Shaping a minibinder against a LysM domain protein

The target was a LysM domain-containing protein from Pseudomonadota, possibly just one domain of it. Its site consisted mostly of loops, with a few helical residues alongside.

The target sequence: MSSASDSDTTASSGSTGPALISRYIVQSGDHLWGISGQAQVYGDSYQWPLLYKRNRDNIYDPDLIYPGQALHIDREASEQQIQLAIDHAKTRGAWALGVIEKSDIEYLNKALD

The starting minibinder, 69 residues long: QRKRYSKKEILEKYPDEFEAFIEEKFEEMLADGGDPDDEEDRFGFRHSVNTQFLQKIVEKLRKEEEEQQ

A model of the two together, with the target as the first chain:
Amino acid sequence: MSSASDSDTTASSGSTGPALISRYIVQSGDHLWGISGQAQVYGDSYQWPLLYKRNRDNIYDPDLIYPGQALHIDREASEQQIQLAIDHAKTRGAWALGVIEKSDIEYLNKALD
Amino acid sequence: QRKRYSKKEILEKYPDEFEAFIEEKFEEMLADGGDPDDEEDRFGFRHSVNTQFLQKIVEKLRKEEEEQQ
């Protein structure tokens, strides 16, 4: 006799699909819109302002990120903060090129509550 | 002695290059089937052009600084 019935882990099937990540290393040609759209990040390019906000210590301009830069990905944003980010992405002067957007600063002020 | 680069200064110094880069990328977007009237396509275009041009110029300037040392 023996209780050698190893019904422990019992075929714990391996995990499937890519896990969500909490850090991203910027690659050549990357931009926050594109990074935010990746499935392991947010799967939604309109949420790129969350990346900007979370990394504001080393992103001075959301249009200027560098290969090799490490980004933290906020996984604890509330639904309201996600909506603020989406609203900013849709109303930012993305068509106005050339200068740091005042609206980016205003977004940060509203979102850093 | 790492130099921090300003978007404003880059775009003021290289306006013709930026215009040419915009035209090139816009043609590429259209050739790839992008729709300039579609909101998502416009935002993707603007983000890619802004960041990729700035990265291109920063890489150029860093190489020039290395050659001067």

Every structure and binding verdict here came from computation, and none from experiment.

The binder's third helix lay across the target from Trp33 to Tyr66, while its first two helices approached the target loop around Leu97. Each mutant carried swaps in the binder and was compared with the parent, the best design up to that point.

We begin with Arg2 to Met and Phe18 to Asn. Arg2, in a loop, had grazed the target's Tyr66, and Phe18, in the second helix, had rested on its Leu97. The predicted binding call was a loss. Met2 settled against Tyr66, but Asn18 hardly reached Leu97, and giving up that hydrophobic contact may have outweighed the gain.

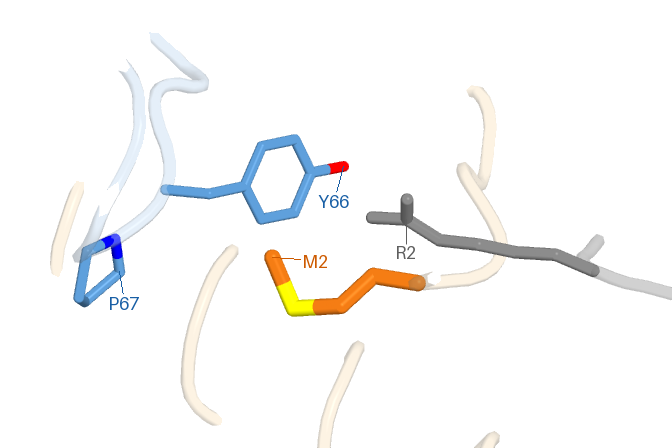
Arg2 to Met near target Tyr66 and Pro67, with the old binder overlaid on the new pose, the old side chain gray, the new one orange and target residues blue. The close-ups each come from a single predicted structure, whose polar contacts are dashed; only those that persist from model to model count as bonds in the text.

Next came Leu11 to Ser and Arg46 to Gln. Leu11, in the first helix, had skimmed the target's Gly98, while Arg46, in the third, had lain against its Ala94 and Trp95. This mutant's predicted affinity decreased. Ser11 met Leu97, and Gln46 kept Trp95 and hydrogen-bonded to the Gly93 backbone, so the contacts offered no clear explanation.

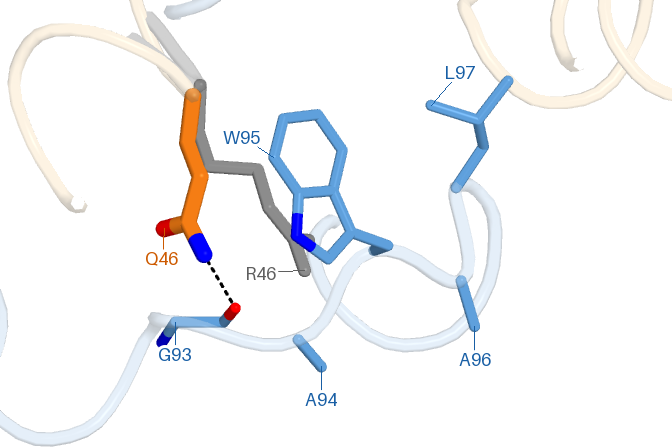
Arg46 to Gln beside target Gly93, Ala94 and Trp95.

Another mutant paired Phe43 to Tyr with Gln55 to Arg, both in the third helix. Phe43 had nestled among the target's Trp33, Tyr46, Lys90 and Ala94, and Gln55 had hydrogen-bonded to its backbone at Gly29, Asp30 and Ile65. Modelled binding weakened sharply relative to the parent. No reliable pose emerged, leaving it open whether the added hydroxyl or the lost amide mattered.

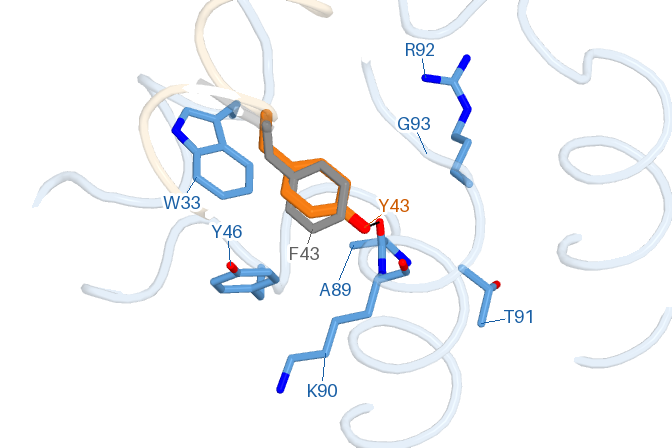
Phe43 to Tyr with target Trp33, Tyr46 and Lys90.

Phe18 to Leu and Glu40 to Leu changed residues that had touched the target's Leu97 and Trp33, respectively. In silico, the pair was expected to lower affinity greatly. Leu40 reached both Trp33 and Tyr46, but Leu18 made no lasting contact, perhaps because it lacked the ring's reach.

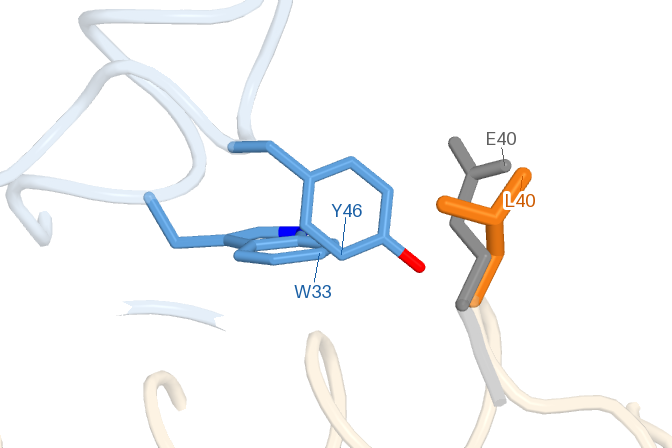
Glu40 to Leu beside target Trp33 and Tyr46.

Then came Tyr5 to Arg and Lys7 to Tyr. Tyr5 had brushed the target's Leu64 and Tyr66. Lys7, in the first helix, had formed salt bridges with its Asp61 and Asp63 and touched Val99, though close to the positive Arg92. The computed call went against this mutant. Arg5 only skimmed Gly98, and Tyr7 leaned on Asp61 without the salt bridges, plausibly a poorer match for an acidic patch.

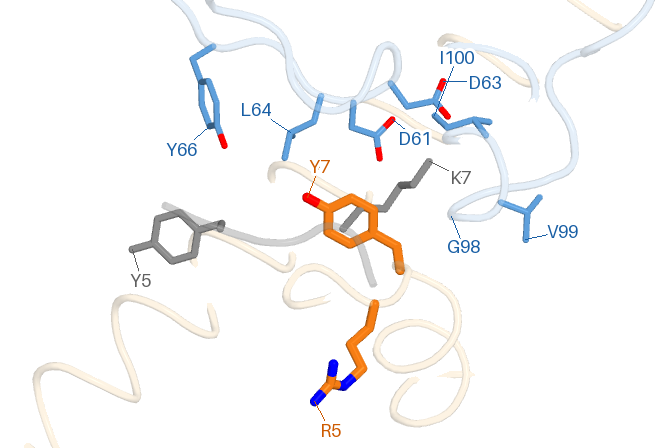
Lys7 to Tyr and Tyr5 to Arg around target Asp61, Asp63 and Gly98.

Lys7 to Gln changed that same salt-bridging residue, alongside Asn50 to Leu, where the asparagine had sat against the target's Asp63. Predicted affinity was roughly maintained. Gln7 hydrogen-bonded to both aspartates, and Leu50 touched Asp63 and Leu97. A neutral donor apparently could stand in for the charge, although the leucine may have compensated.

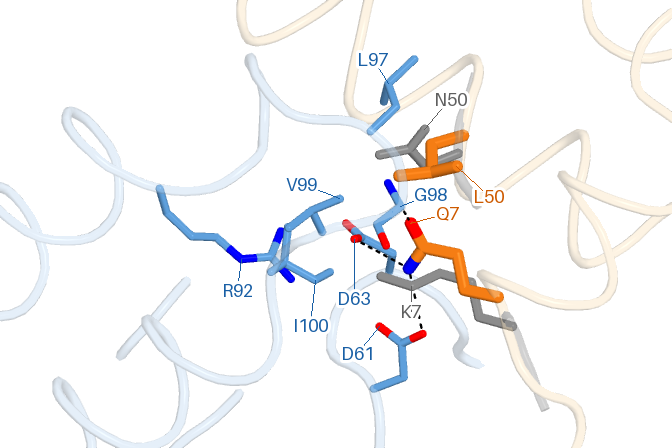
Lys7 to Gln and Asn50 to Leu near target Asp61, Asp63 and Leu97.

Phe43 to Asn replaced the ring beside the target's Trp33 and Tyr46, and Gln52 to Leu replaced an amide bonded to its Gly29 backbone. Against the parent, computed binding was much weaker. Asn43 kept Trp33 and hydrogen-bonded to Tyr46 but lost Lys90 and Ala94, while Leu52 touched Gly29 without bonding. Both changes could have contributed.

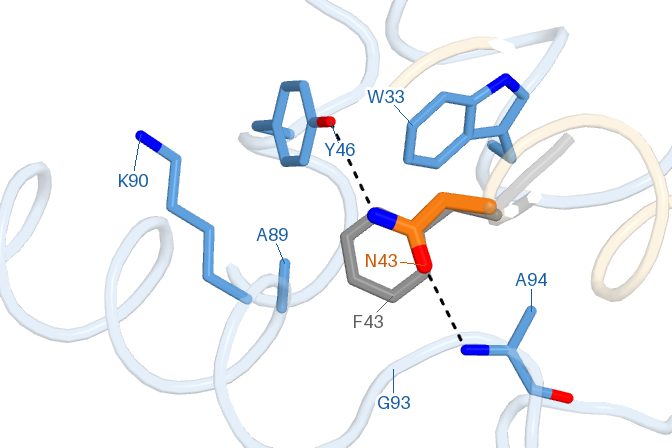
Phe43 to Asn among target Trp33, Tyr46, Lys90 and Ala94.

Glu40 to Asp and Phe43 to Asp altered neighbors that had both leaned on the target's Trp33. The prediction was a steep drop in affinity. Each aspartate hydrogen-bonded to the target's Tyr46, but position 43 again lost Lys90 and Ala94. Hydrogen bonds seemed a poor substitute for filling this pocket.

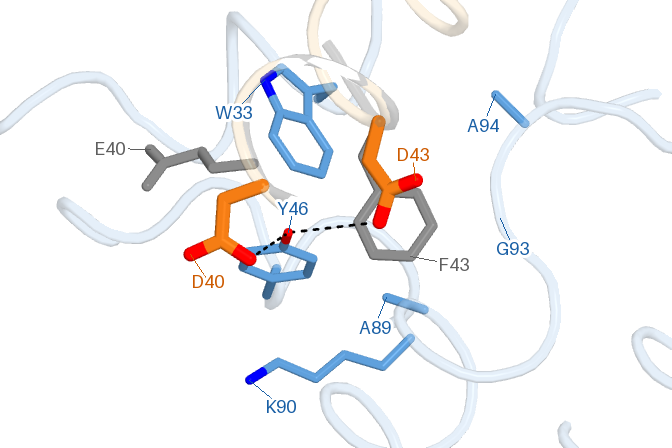
Phe43 to Asp and Glu40 to Asp beside target Trp33 and Tyr46.

Lys7 to Ala came with Gly44 to Ala. The lysine had paired with the target's aspartates, and the glycine had scarcely met its Trp33. The modelled verdict on binding was a loss. Ala44 gained contact with Trp33, but Ala7 offered only a backbone hydrogen bond to Asp61, and the binder's Arg4 left the target's Tyr60. As with tyrosine, position 7 probably missed a well-placed side-chain donor.

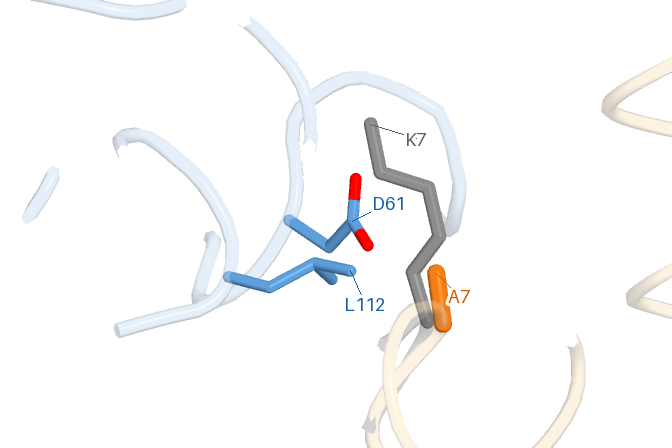
Lys7 to Ala near target Asp61, with the old binder overlaid on the new pose.

Gly44 to Tyr and Arg46 to Pro changed the glycine near the target's Trp33 and the arginine on its Ala94 and Trp95. Predicted affinity fell a long way. Tyr44 lay against His31 and Trp33, while Pro46 held no consistent contact. Proline lacks a backbone NH and may have distorted the third helix.

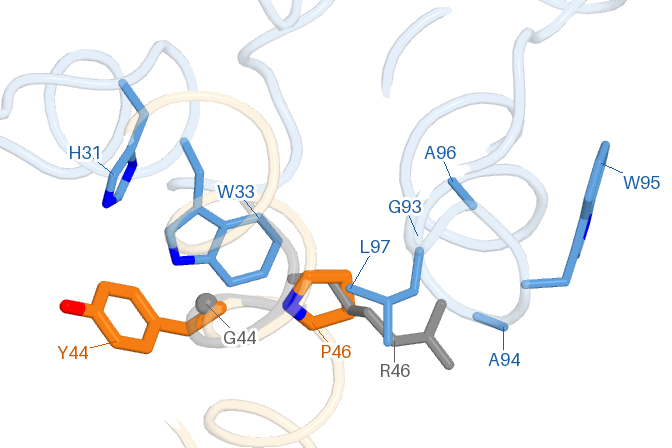
Arg46 to Pro and Gly44 to Tyr with target His31, Trp33, Ala94 and Trp95.

Arg46 to Ala revisited that arginine, together with Thr51 to Ser. Thr51 had touched the target's His31 and Asp63 and hydrogen-bonded to the Asp63 backbone. Modelled binding improved, and this mutant became the parent. Ser51 kept His31 and the hydrogen bond, Ala46 only brushed Ala94 and Leu97, and the binder's Lys8 gained the target's Ile100. Smaller side chains may have let the helix seat more comfortably, with alanine favoring helix more than glutamine or proline, but neither swap was tested alone.

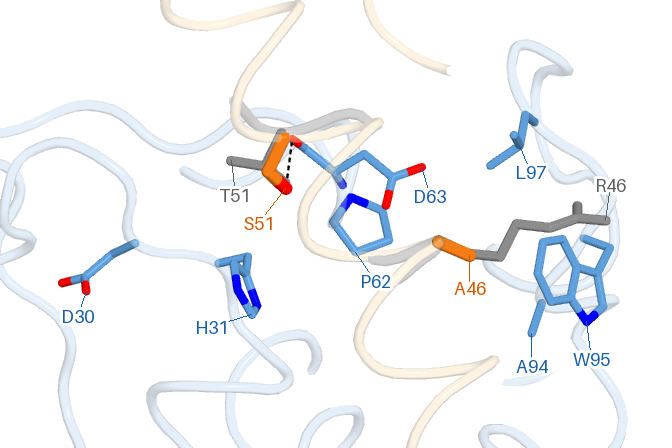
Thr51 to Ser and Arg46 to Ala near target His31, Asp63, Ala94 and Leu97.

On that background came Lys8 to Trp and Ser48 to Asn, at residues touching the target's Ile100 and His31, respectively. In silico, they were expected to cut affinity severely. Trp8 spread over Gly98, Val99 and Glu101, while Asn48 nearly lost His31. The binder's Lys7 and Leu11 also lost contacts with Val99 and Gly98, suggesting that the bulky indole displaced its neighbors.

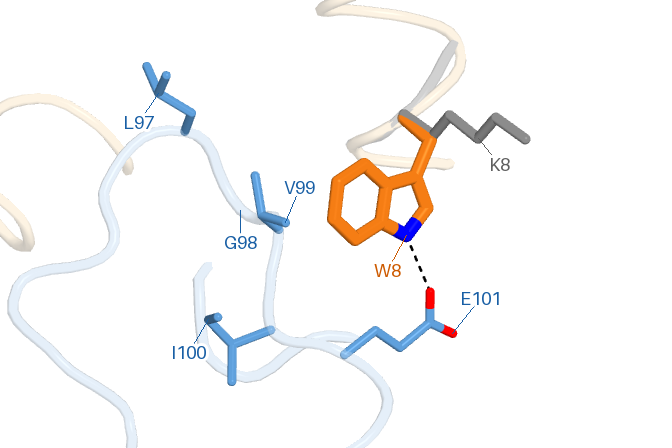
Lys8 to Trp along the target loop from Leu97 to Glu101.

Phe43 to His was combined with Gly44 to Tyr. Phe43 still occupied the pocket by the target's Trp33 and Tyr46, and Gly44 lightly touched its His31 and Trp33. The predicted call was a gain, making this the new parent. His43 contacted Trp33, Tyr46, Gly93 and Ala94, and Tyr44 covered His31 and Trp33. The binder's Phe26 and Ala46 also gained the target's Trp95, and its Phe45 gained Leu97. The adjacent rings probably filled this surface better together, and Tyr44's earlier showing may have reflected its proline partner.

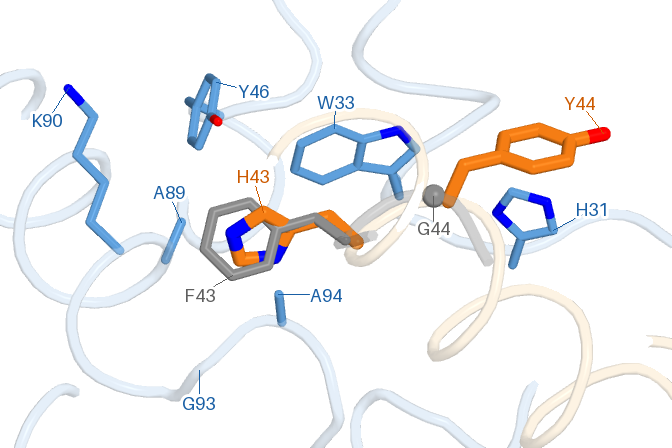
Phe43 to His and Gly44 to Tyr among target His31, Trp33, Tyr46 and Ala94.

Arg42 to Asn and Leu54 to Tyr followed, both in the third helix. Arg42 had rested on the target's Ala94 and Trp95, and Leu54 on its Asp63 and Leu64. Computed affinity decreased markedly. Asn42 kept only Trp95 and Tyr54 only Leu64, and the contacts just gained by Phe26, Phe45 and Ala46 disappeared. A shorter side chain at one end and a bulkier one at the other may have shifted the helix.

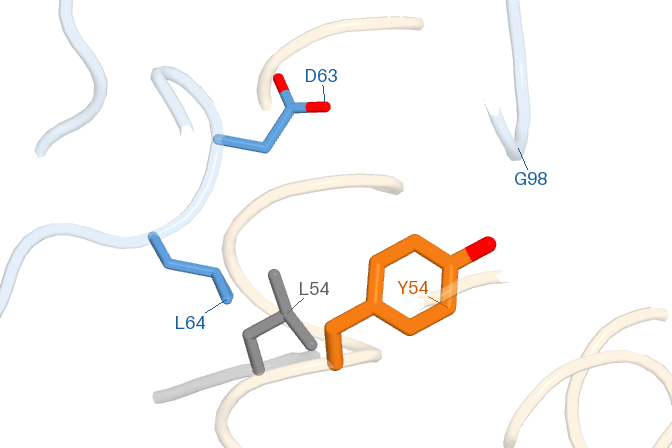
Leu54 to Tyr beside target Asp63 and Leu64.

Phe18 to Leu returned with Phe26 to Tyr. In this parent, those second-helix rings touched the target's Gly98 and Trp95, respectively. Predicted binding was far weaker than the parent's. Neither replacement stayed in contact, and the binder's Phe45 lost Leu97. The phenylalanines seemed to help hold the binder against this loop.

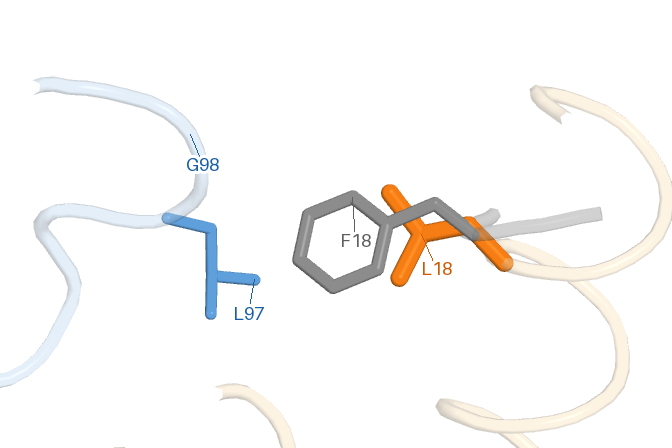
Phe18 to Leu near target Leu97 and Gly98.

Arg42 to Met was paired with Asn50 to Val. Arg42 had contacted the target's Ala94 and Trp95, and Asn50 now hydrogen-bonded to its Asp63 and the backbone of Ala96 and Gly98. The model expected affinity to fall. Met42 lost touch, and Val50 merely rested on Asp63. Losing those bonds was a plausible cost, and the earlier leucine had replaced an asparagine that was not yet making them.

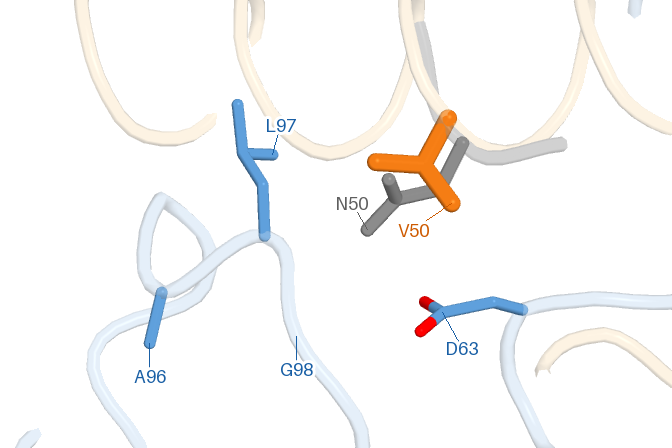
Asn50 to Val among target Asp63, Ala96 and Gly98.

His43 to Val and Val58 to Phe changed the ring beside the target's Trp33 and a small residue on its Tyr66. The computed call was a heavy loss. The complex could not be modelled with confidence, so an underfilled pocket or crowding at Tyr66 remained guesses.

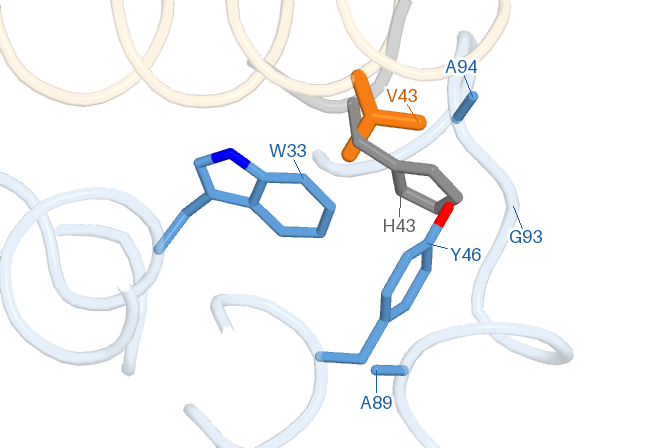
His43 to Val with target Trp33, Tyr46 and Ala94.

His43 to Ile changed the same ring, along with Arg62 to Met, where the arginine had only grazed the target's Tyr66. Predicted affinity dropped substantially. Ile43 touched Trp33, Tyr46, Lys90 and Gly93 but not Ala94, Met62 made no stable contact, and the binder's Tyr44 lost His31. A branched side chain perhaps fitted less well than a flat ring.

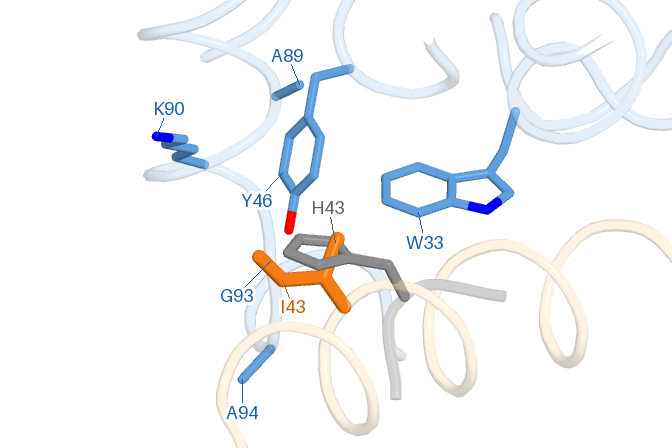
His43 to Ile among target Trp33, Tyr46, Lys90 and Gly93.

The best design overall carried Phe43 to His, Gly44 to Tyr, Arg46 to Ala and Thr51 to Ser. Its predicted binding was far better than the starting design's, and its interface was modelled with confidence.

Its sequence: QRKRYSKKEILEKYPDEFEAFIEEKFEEMLADGGDPDDEEDRHYFAHSVNSQFLQKIVEKLRKEEEEQQ

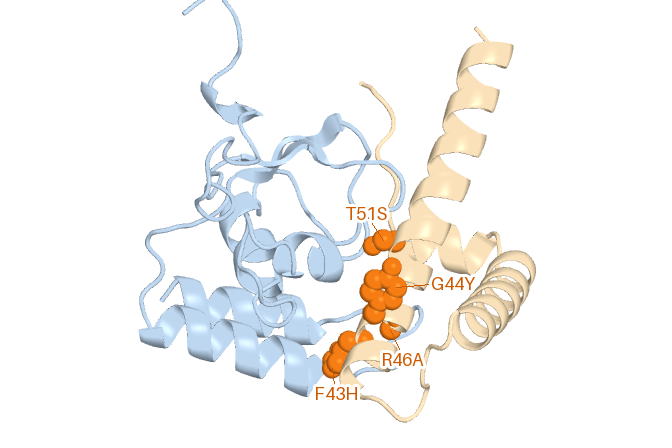
The whole final complex, with the target pale blue, the binder pale orange and the side chains that differ from the start as orange spheres.

So what did this target want? With swaps always paired, the lessons remained inferences. The predictions favored a third helix offering a compact ring at position 43 and tyrosine at 44 to the target's His31, Trp33 and Tyr46, with small residues at binder positions 46, 48 and 51. They favored keeping the binder's Phe18, Phe26 and Arg42 against the target loop from Ala94 to Gly98. The target's Asp61 and Asp63 suited lysine or glutamine at position 7, while the binder's Asn50, Gln52 and Gln55 supplied hydrogen bonds to target backbone.

The predictions disfavored mutants with tyrosine, small polar or branched residues at binder position 43, proline at 46, a lost ring at 18, or added bulk at 8, 54 or 58.